# Mutating a nanobody against a DUF4326 protein

The target is a DUF4326 domain-containing protein from Phaeodactylibacter sp.

Target sequence: MPKRIHRKTRYTKLPEGAVLVTRGSRWGNPFRLVEHGGEYTREESIRLYREYIIKKIREEPERYDLSLLRGKDLACSCKLEELCHGDVLLELANGPAFA

Starting nanobody, numbered sequentially along the chain: QVQLQESGGGLVQAGGSLRLSCAASGRTSSIILMGWYRQAPGKERELVATIIGRRPPSYADSVRGRFTIARDNAKNTVYLQMNSLNPEDTAVYYCNALSYDYRRGRTYDYWGQGTQVTVSS

The two are predicted to dock like this:
């Protein structure tokens, strides 16, 4: 099952096939946390990201093509026990089809 | 194609409750997200609640703690339980589904026709 991977540093080697969803990628979260010099708590940042990324997928479907993420582990800088925009992406790309 | 049919709207006194239903039909296996939006007269449509996969639901701040979104996968239906209603909740409520077509690499939005909710003081 696809999962989130914690990348401790930018130099950490990723497993083959993992996709970076960090700030420098198209999948990055622009709603920066207070602890990183931004304006948002983690909860606020992820809530805003959820609406933001859905809008991007609708407006630019070729750039934000979920097939690029489906079945892939997603790497970010967040610790695994923390809420992360990567969790939103995992569910969008791999979530069970609504029955 | 996906079709969405809302029901459960109506007139209710402030403090009351309503439960909205949205039944999905057609190519429901392609749906990756379901949600509720609302639109009051003269205002833009706004997000109320969403469900994505097994993630905890997300809610607009104005409804958090009062509204609950849930789904019944066997019936291809999502529900919006609305408690402690106030006149500011008056709006047409729309069910939304986002589907993904892996062959085309494209998402599609589907919307119901809406159900009116009116909260009187």
């Amino acid at each position: 099952m696809p999962k989130r991977i914690h990348r401790k540093t930018r130099y950490t080697k990723l497993p083959e096939g993992a996709v970076l969803v960090t700030r420098g990628s198209r999948w990055g979260n622009p709603f920066r946390l207070v602890e990183h010099g931004g304006e948002y708590t983690r909860e606020e940042s992820i809530r805003l990201y959820r609406e933001y990324i859905i809008k991007k997928i609708r407006e630019e479907p070729e750039r934000y093509d979920l097939s690029l993420l489906r079945g892939k582990d997603l790497a970010c800088s967040c610790k695994l026990e923390e809420l992360c925009h990567g969790d939103v992406l995992l569910e969008l790309a791999n979530g069970p089809a609504f029955a | 194609q996906v079709q969405l049919q809302e029901s459960g709207g109506g007139l209710v006194q402030a403090g009351g409750s309503l439960r909205l239903s949205c039944a999905a039909s057609g190519r429901t296996s392609s749906i990756i997200l379901m949600g509720w939006y609302r639109q009051a007269p003269g205002k833009e449509r706004e997000l109320v609640a969403t469900i994505i996969g097994r993630r905890p639901p997300s809610y607009a701040d104005s409804v958090r703690g009062r509204f609950t979104i849930a789904r019944d996968n066997a019936k291809n239906t999502v529900y919006l339980q609305m408690n402690s209603l106030n006149p500011e909740d008056t709006a047409v409520y729309y069910c939304n589904a986002l589907s993904y077509d892996y062959r085309r690499g494209r998402t599609y939005d589907y919307w119901g026709q809406g159900t009116q909710v009116t909260v009187s003081s």

All structures and binding effects described here are computed, and none has been measured.

## I31W

Problem: Is binding to the target predicted to be enhanced by the I31W variant?

Solution: No, diminished. Ile31, in the binder's CDR1 loop, rests against target Phe98, and with tryptophan there the model finds no reliable binding arrangement. The large ring may crowd this spot. The starting design remains the parent, the design on which new mutations are made.

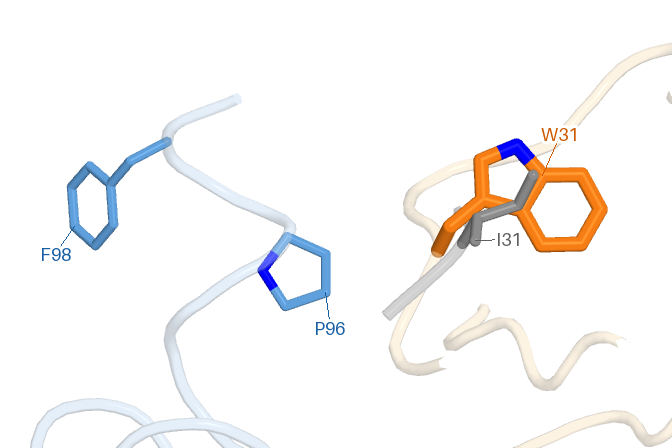
I31W near target Pro96 and Phe98, with the old side chain gray, the new one orange and target residues blue. Only one of the repeated predictions is pictured each time, with dashes for its possible hydrogen bonds; the text follows the consensus of the predictions, so the two can differ.

## R55K and Y102K

Problem: Are R55K and Y102K together likely to be harmful to binding?

Solution: Yes, they are predicted to be harmful, and the parent stays. Binder Arg55 in CDR2 lies against target Asp87 and Glu91, while Tyr102 in CDR3 meets target Arg70. The variant cannot be placed with confidence. Lys102 might repel that arginine, but neither mutation is tested alone.

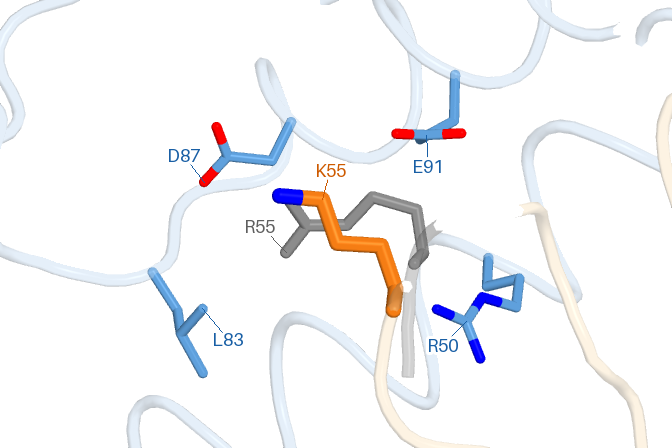
R55K beside target Arg50, Leu83, Asp87 and Glu91.

## R54L

Problem: What is the net effect on binding when the parent acquires R54L?

Solution: A predicted net loss, so the binder keeps Arg54. This CDR2 residue makes a backbone hydrogen bond to target Glu91, and the leucine variant has no dependable pose. A backbone bond alone does not explain the loss, though a positive side chain plausibly suits the nearby glutamate.

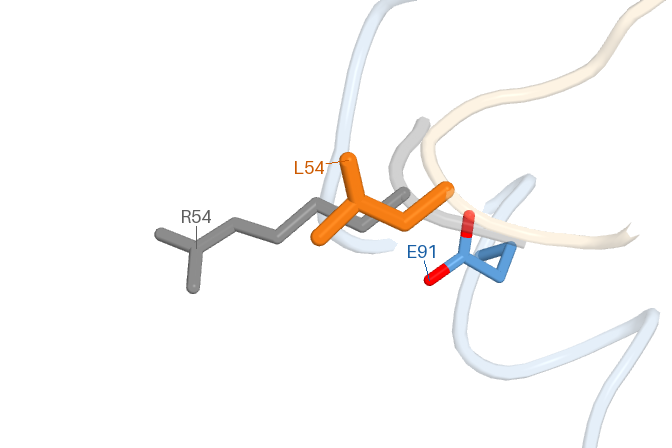
R54L beside target Glu91.

## T50W

Problem: True or false: T50W makes the nanobody a weaker binder of the target.

Solution: True, it is predicted to become weaker, and the mutation is dropped. Binder Thr50 in CDR2 hydrogen-bonds to target Arg50 through both backbone and side chain. Tryptophan removes the hydroxyl and adds bulk, which may be why no convincing complex emerges.

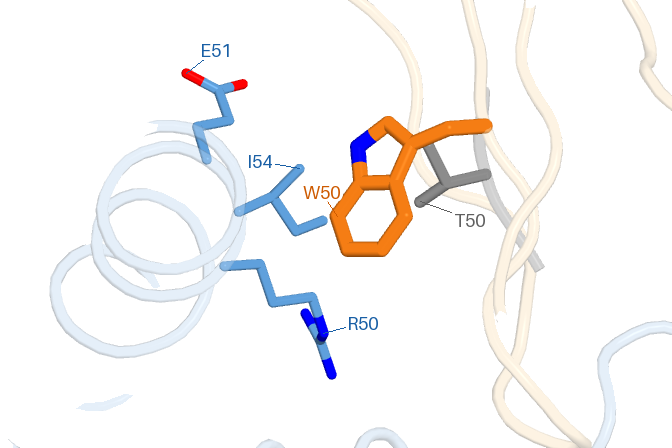
T50W near target Arg50, Glu51 and Ile54.

## I31S, M34V and D109S

Problem: After I31S, M34V and D109S, does the binder attach to the target better than before?

Solution: No, it is expected to attach less well, so the parent stands. Binder Ile31 and Met34 touch target Phe98, and Asp109 in CDR3 forms a salt bridge with target Arg58. The variant's placement is uncertain. It gives up both hydrophobic surface and a negative charge, and either loss could matter.

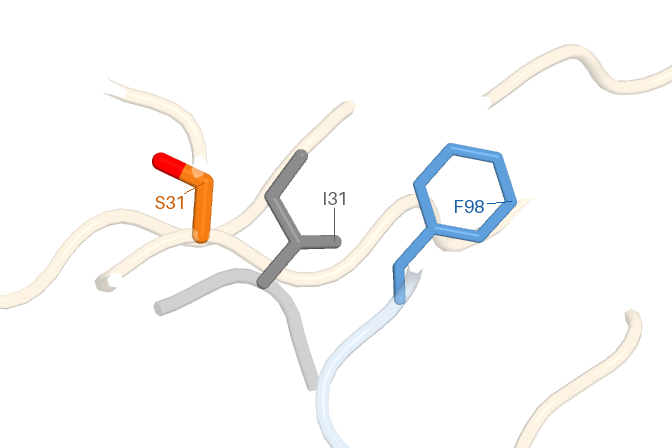
I31S near target Phe98, with the variant laid onto the parent's pose.

## M34I and Y100F

Problem: Do M34I and Y100F reduce binding to the target?

Solution: No, they increase predicted binding, and this variant becomes the parent. Binder Ile34 keeps methionine's contact with target Phe98. In CDR3, Tyr100 touches target Leu66 and hydrogen-bonds to Asp65 and the Ser67 backbone. Phe100 gives up those bonds and sits against target Leu66, Ser67 and Arg70. The ring may settle better without its hydroxyl, although the gain could come from either mutation.

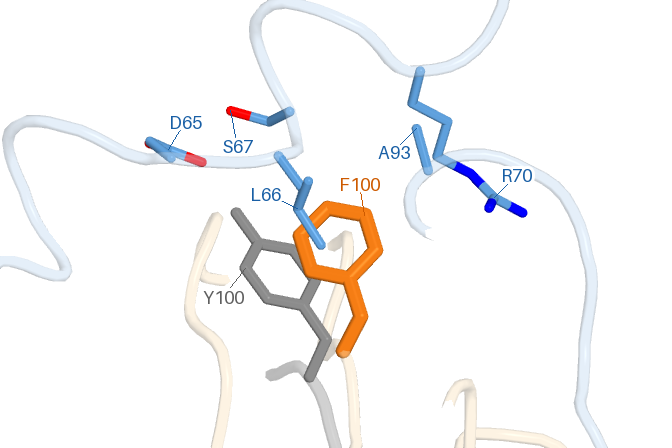
Y100F among target Asp65, Leu66, Ser67, Arg70 and Ala93.

## S29L and I32L

Problem: Is binding to the target enhanced by the variant with S29L and I32L?

Solution: No, predicted binding is greatly diminished, and neither is kept. Binder Ser29 only grazes target Pro96, while binder Ile32 leans on target Leu92. The variant yields no trustworthy pose. Extra bulk at 29 or altered branching at 32 could be responsible.

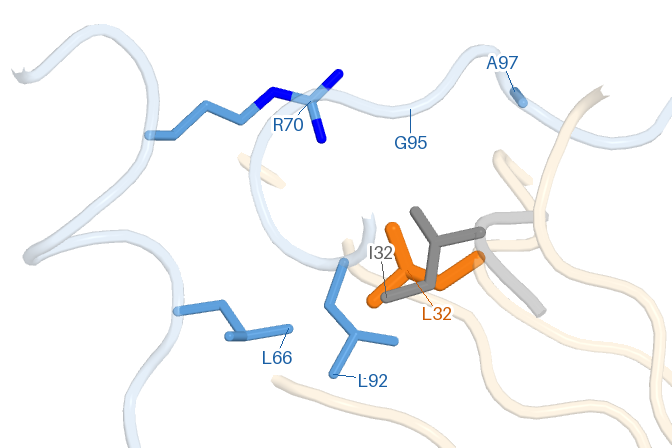
I32L near target Leu66, Arg70, Leu92, Gly95 and Ala97.

## L98F

Problem: Is L98F likely to be harmful to binding?

Solution: No, it is predicted to be neutral, so the parent keeps Leu98. This CDR3 leucine scarcely reaches target Ile57 and Arg58, whereas phenylalanine packs against both. Meanwhile binder Ile32 loses its contact with target Leu92, which may offset the gain.

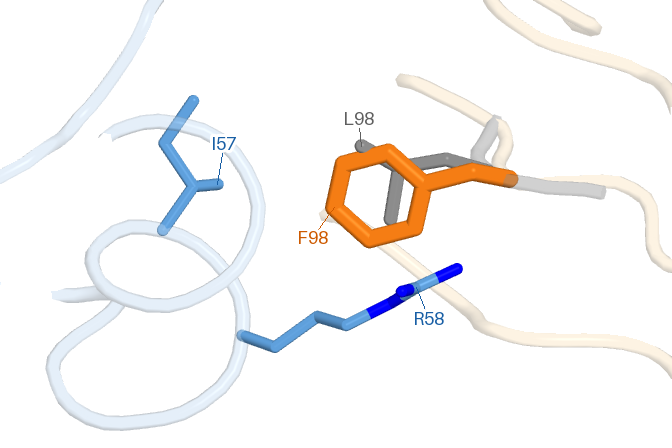
L98F beside target Ile57 and Arg58.

## I32Y and I51W

Problem: What is the net effect on binding when the parent takes on I32Y and I51W?

Solution: A large predicted loss, and both are discarded. Binder Ile32 contacts target Leu92, and binder Ile51 lightly brushes target Arg50. With bulky aromatics at both positions, the model cannot settle on a complex. They may crowd the interface or disturb the nanobody's own packing.

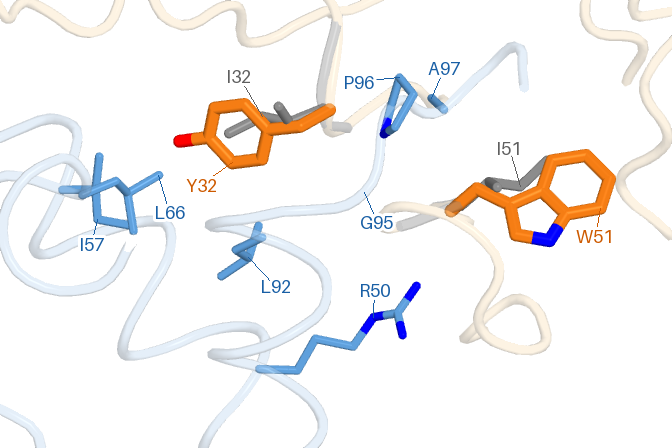
I32Y and I51W laid onto the parent's pose, near target Arg50, Ile57, Leu66 and Leu92.

## R55L

Problem: True or false: R55L makes the nanobody a weaker binder of the target.

Solution: False, it is modelled as a stronger binder and becomes the parent. Binder Arg55 lies along target Asp87, Val88 and Glu91, but its charge sits close to target Arg50. Leucine keeps the packing without that repulsion, a likely reason for the gain. Binder Ile31 also picks up target Ala97, and binder Asn76 meets target Phe98.

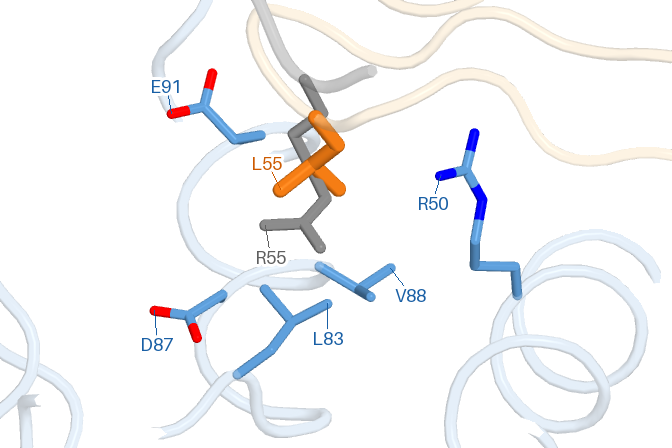
R55L among target Arg50, Leu83, Asp87, Val88 and Glu91.

## I34V

Problem: After I34V, does the binder attach to the target better than before?

Solution: No, it is predicted to attach about as before, and Ile34 stays. The smaller valine still reaches target Phe98, though binder Ile31 loses touch with target Ala97. The position seems to tolerate either branched side chain.

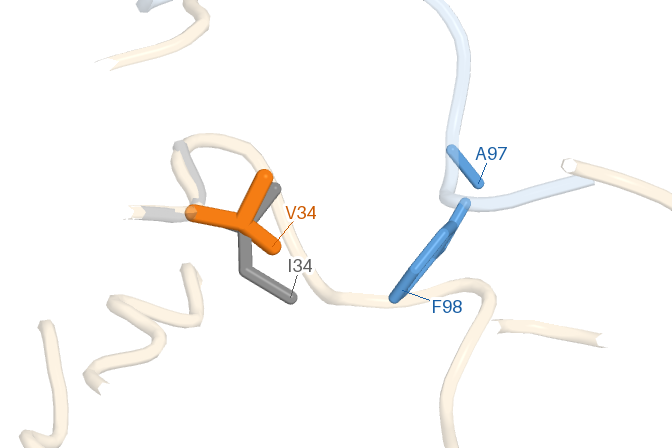
I34V beside target Ala97 and Phe98.

## I52L

Problem: Does I52L reduce binding to the target?

Solution: No, computed binding holds, and the parent is unchanged. Binder Ile52 in CDR2 touches target Arg50, Glu91 and Leu92, and leucine adds Val88. However, binder Ala24 and Asn76 lose contact with target Phe98, so the changes may cancel.

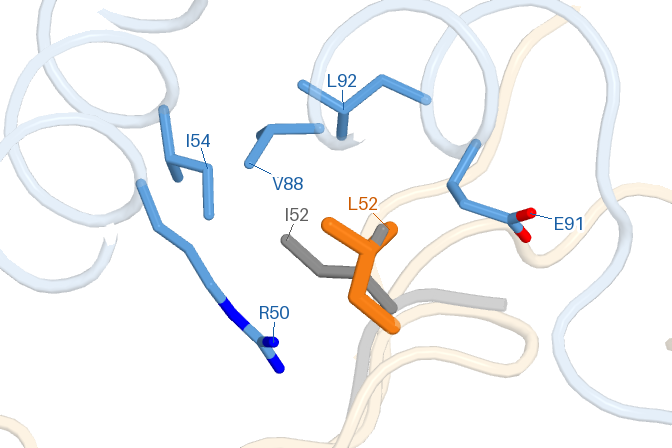
I52L among target Arg50, Ile54, Val88, Glu91 and Leu92.

## L98F alongside Leu55

Problem: Is binding enhanced by L98F now that the parent carries Leu55?

Solution: No, the prediction is essentially unaltered, and the parent stays. Binder Leu98 just skims target Ile57, while phenylalanine reaches Ile54, Ile57 and Arg58. In an apparent trade, binder Thr50 loses its backbone hydrogen bond to target Arg50, and binder Ile31 and Asn76 let go of target Ala97 and Phe98, respectively.

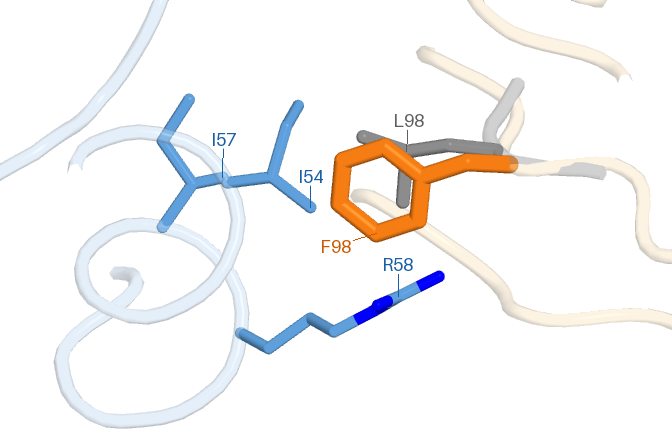
L98F beside target Ile54, Ile57 and Arg58.

## I52L, S58E and L98F

Problem: Are I52L, S58E and L98F together likely to be harmful to binding?

Solution: No, they are predicted to be beneficial, and this variant becomes the parent. Binder Leu52 adds target Val88, and binder Phe98 rests on target Ile57 and Arg58, now without the losses elsewhere that each causes alone. Binder Glu58 keeps serine's contact with target Arg50 and extends to Arg47. Its negative charge plausibly suits those arginines, although no salt bridge is modelled. I52L and L98F are neutral separately and S58E is untested alone, so the credit belongs to the combination.

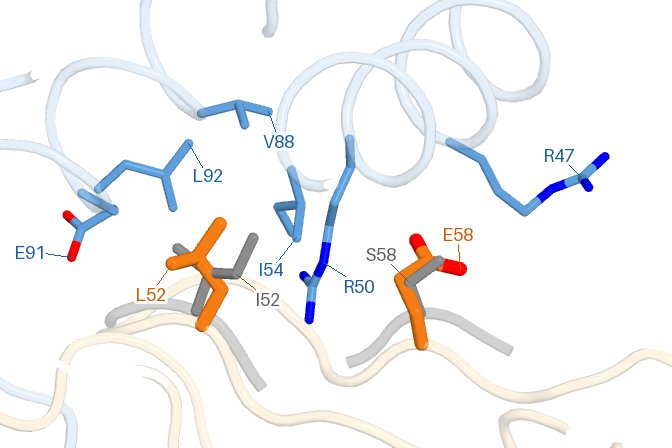
I52L and S58E near target Arg47, Arg50, Val88, Glu91 and Leu92.

## G53L

Problem: What is the net effect on binding when the parent is altered to give the G53L variant?

Solution: A net loss in predicted binding, so Gly53 remains. This CDR2 glycine hardly touches target Glu91 and Pro96. Leucine makes a backbone hydrogen bond to Glu91 and reaches target Ala97 and Ala99. But binder Leu52 loses target Val88 and Leu92, and binder Ile31 loses Ala97, suggesting that the new side chain displaces its neighbors.

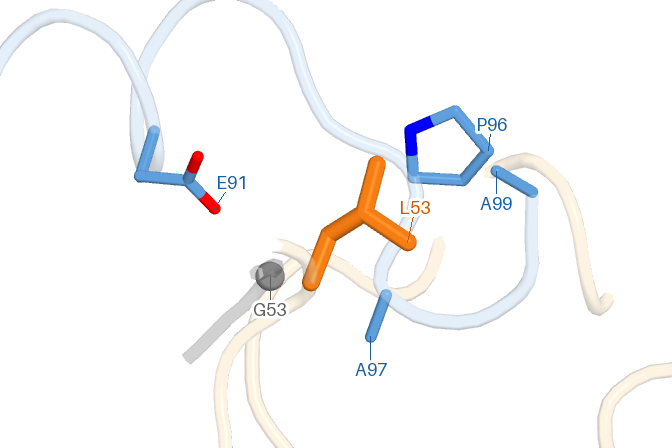
G53L near target Glu91, Pro96, Ala97 and Ala99.

## D109E

Problem: True or false: D109E makes the nanobody a weaker binder of the target.

Solution: True, it is predicted to become much weaker, and Asp109 is retained. The binder's aspartate both packs against target Arg58 and forms a salt bridge with it. Glutamate keeps only the bridge. Its extra length may spoil a close fit, but this small contact change does not fully explain so large a loss.

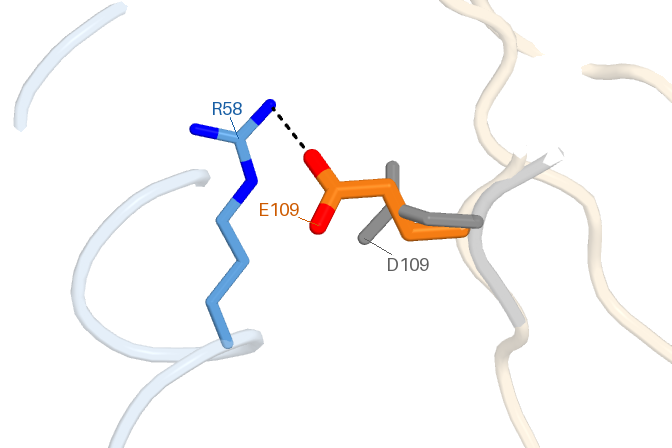
D109E beside target Arg58.

## L52Y, E58Y and F98W

Problem: After L52Y, E58Y and F98W, does the binder attach to the target better than before?

Solution: No, it is expected to attach far less well, and the parent stands. Binder Tyr58 gains a hydrogen bond to target Glu51, Trp98 adds target Ile54, and Asp61 forms a salt bridge with target Arg47. Against that, binder Tyr52 loses target Val88, and binder Ile31, Ile32 and Asp109 stop packing against target Phe98, Leu92 and Arg58, respectively. The larger rings may win local contacts at the expense of the overall fit.

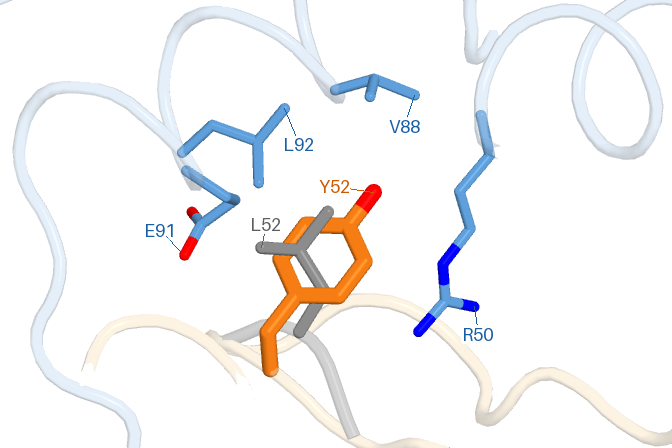
L52Y among target Arg50, Val88, Glu91 and Leu92.

## T50Y

Problem: Does T50Y reduce binding to the target?

Solution: Yes, it reduces predicted binding, so the binder keeps Thr50. Tyrosine lies against target Arg50 and hydrogen-bonds to it, but threonine's backbone bond is gone. Binder Leu55 now touches that arginine, and binder Glu58 forms a salt bridge with it. Yet binder Leu52 loses target Arg50 and Val88, and binder Ile31 loses target Ala97. As with tryptophan, a large ring seems to fit poorly here.

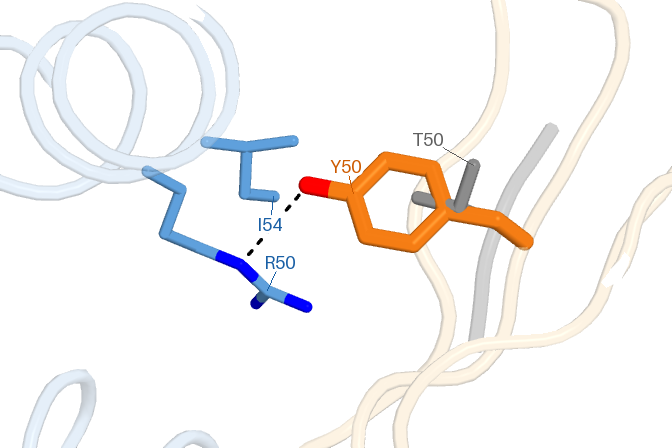
T50Y beside target Arg50 and Ile54.

## The final design: M34I, I52L, R55L, S58E, L98F and Y100F

The best design carries these six mutations and is predicted to bind far better than the starting nanobody, with a confidently modelled interface.

Final sequence: QVQLQESGGGLVQAGGSLRLSCAASGRTSSIILIGWYRQAPGKERELVATILGRLPPEYADSVRGRFTIARDNAKNTVYLQMNSLNPEDTAVYYCNAFSFDYRRGRTYDYWGQGTQVTVSS

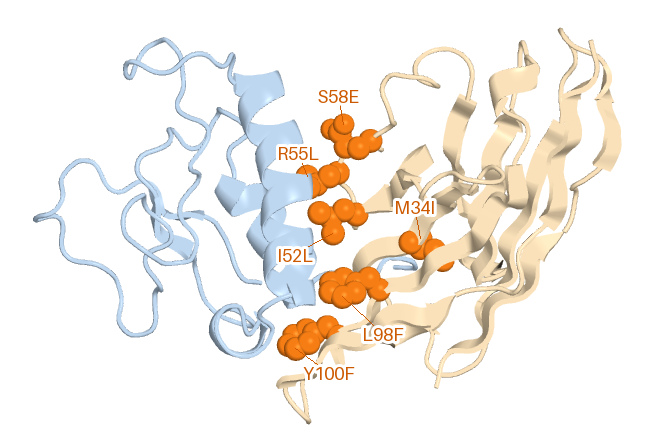
The final complex, with the target pale blue, the binder pale orange and the side chains that differ from the start as orange spheres.

## What this target wants from a binder

The predictions favor medium-sized hydrophobic side chains in CDR1 and CDR2. Binder Ile31 and Ile34 meet target Phe98, with valine tolerated at 34. Binder Ile32 and Leu52 cover target Leu92, and an uncharged Leu55 lies over target Val88. In CDR3, the favored combinations put phenylalanine at 98, against target Ile57 and Arg58, and at 100, against target Leu66, Ser67 and Arg70.

The favored polar contacts use short side chains at binder Thr50, facing target Arg50, and at Asp109, facing target Arg58. Binder Arg54 forms a salt bridge with target Glu91 in the final model, and binder Glu58 sits by target Arg47 and Arg50.

The predictions argue against tryptophan at binder position 31, large rings at 50, leucine at 53 or 54, and lengthening Asp109. Positive charge at 55 and added aromatic bulk at 32, 51 or 52 also look unfavorable, though much of that evidence comes from combined mutations. Throughout, a new contact tends not to improve predicted binding when it costs existing packing elsewhere.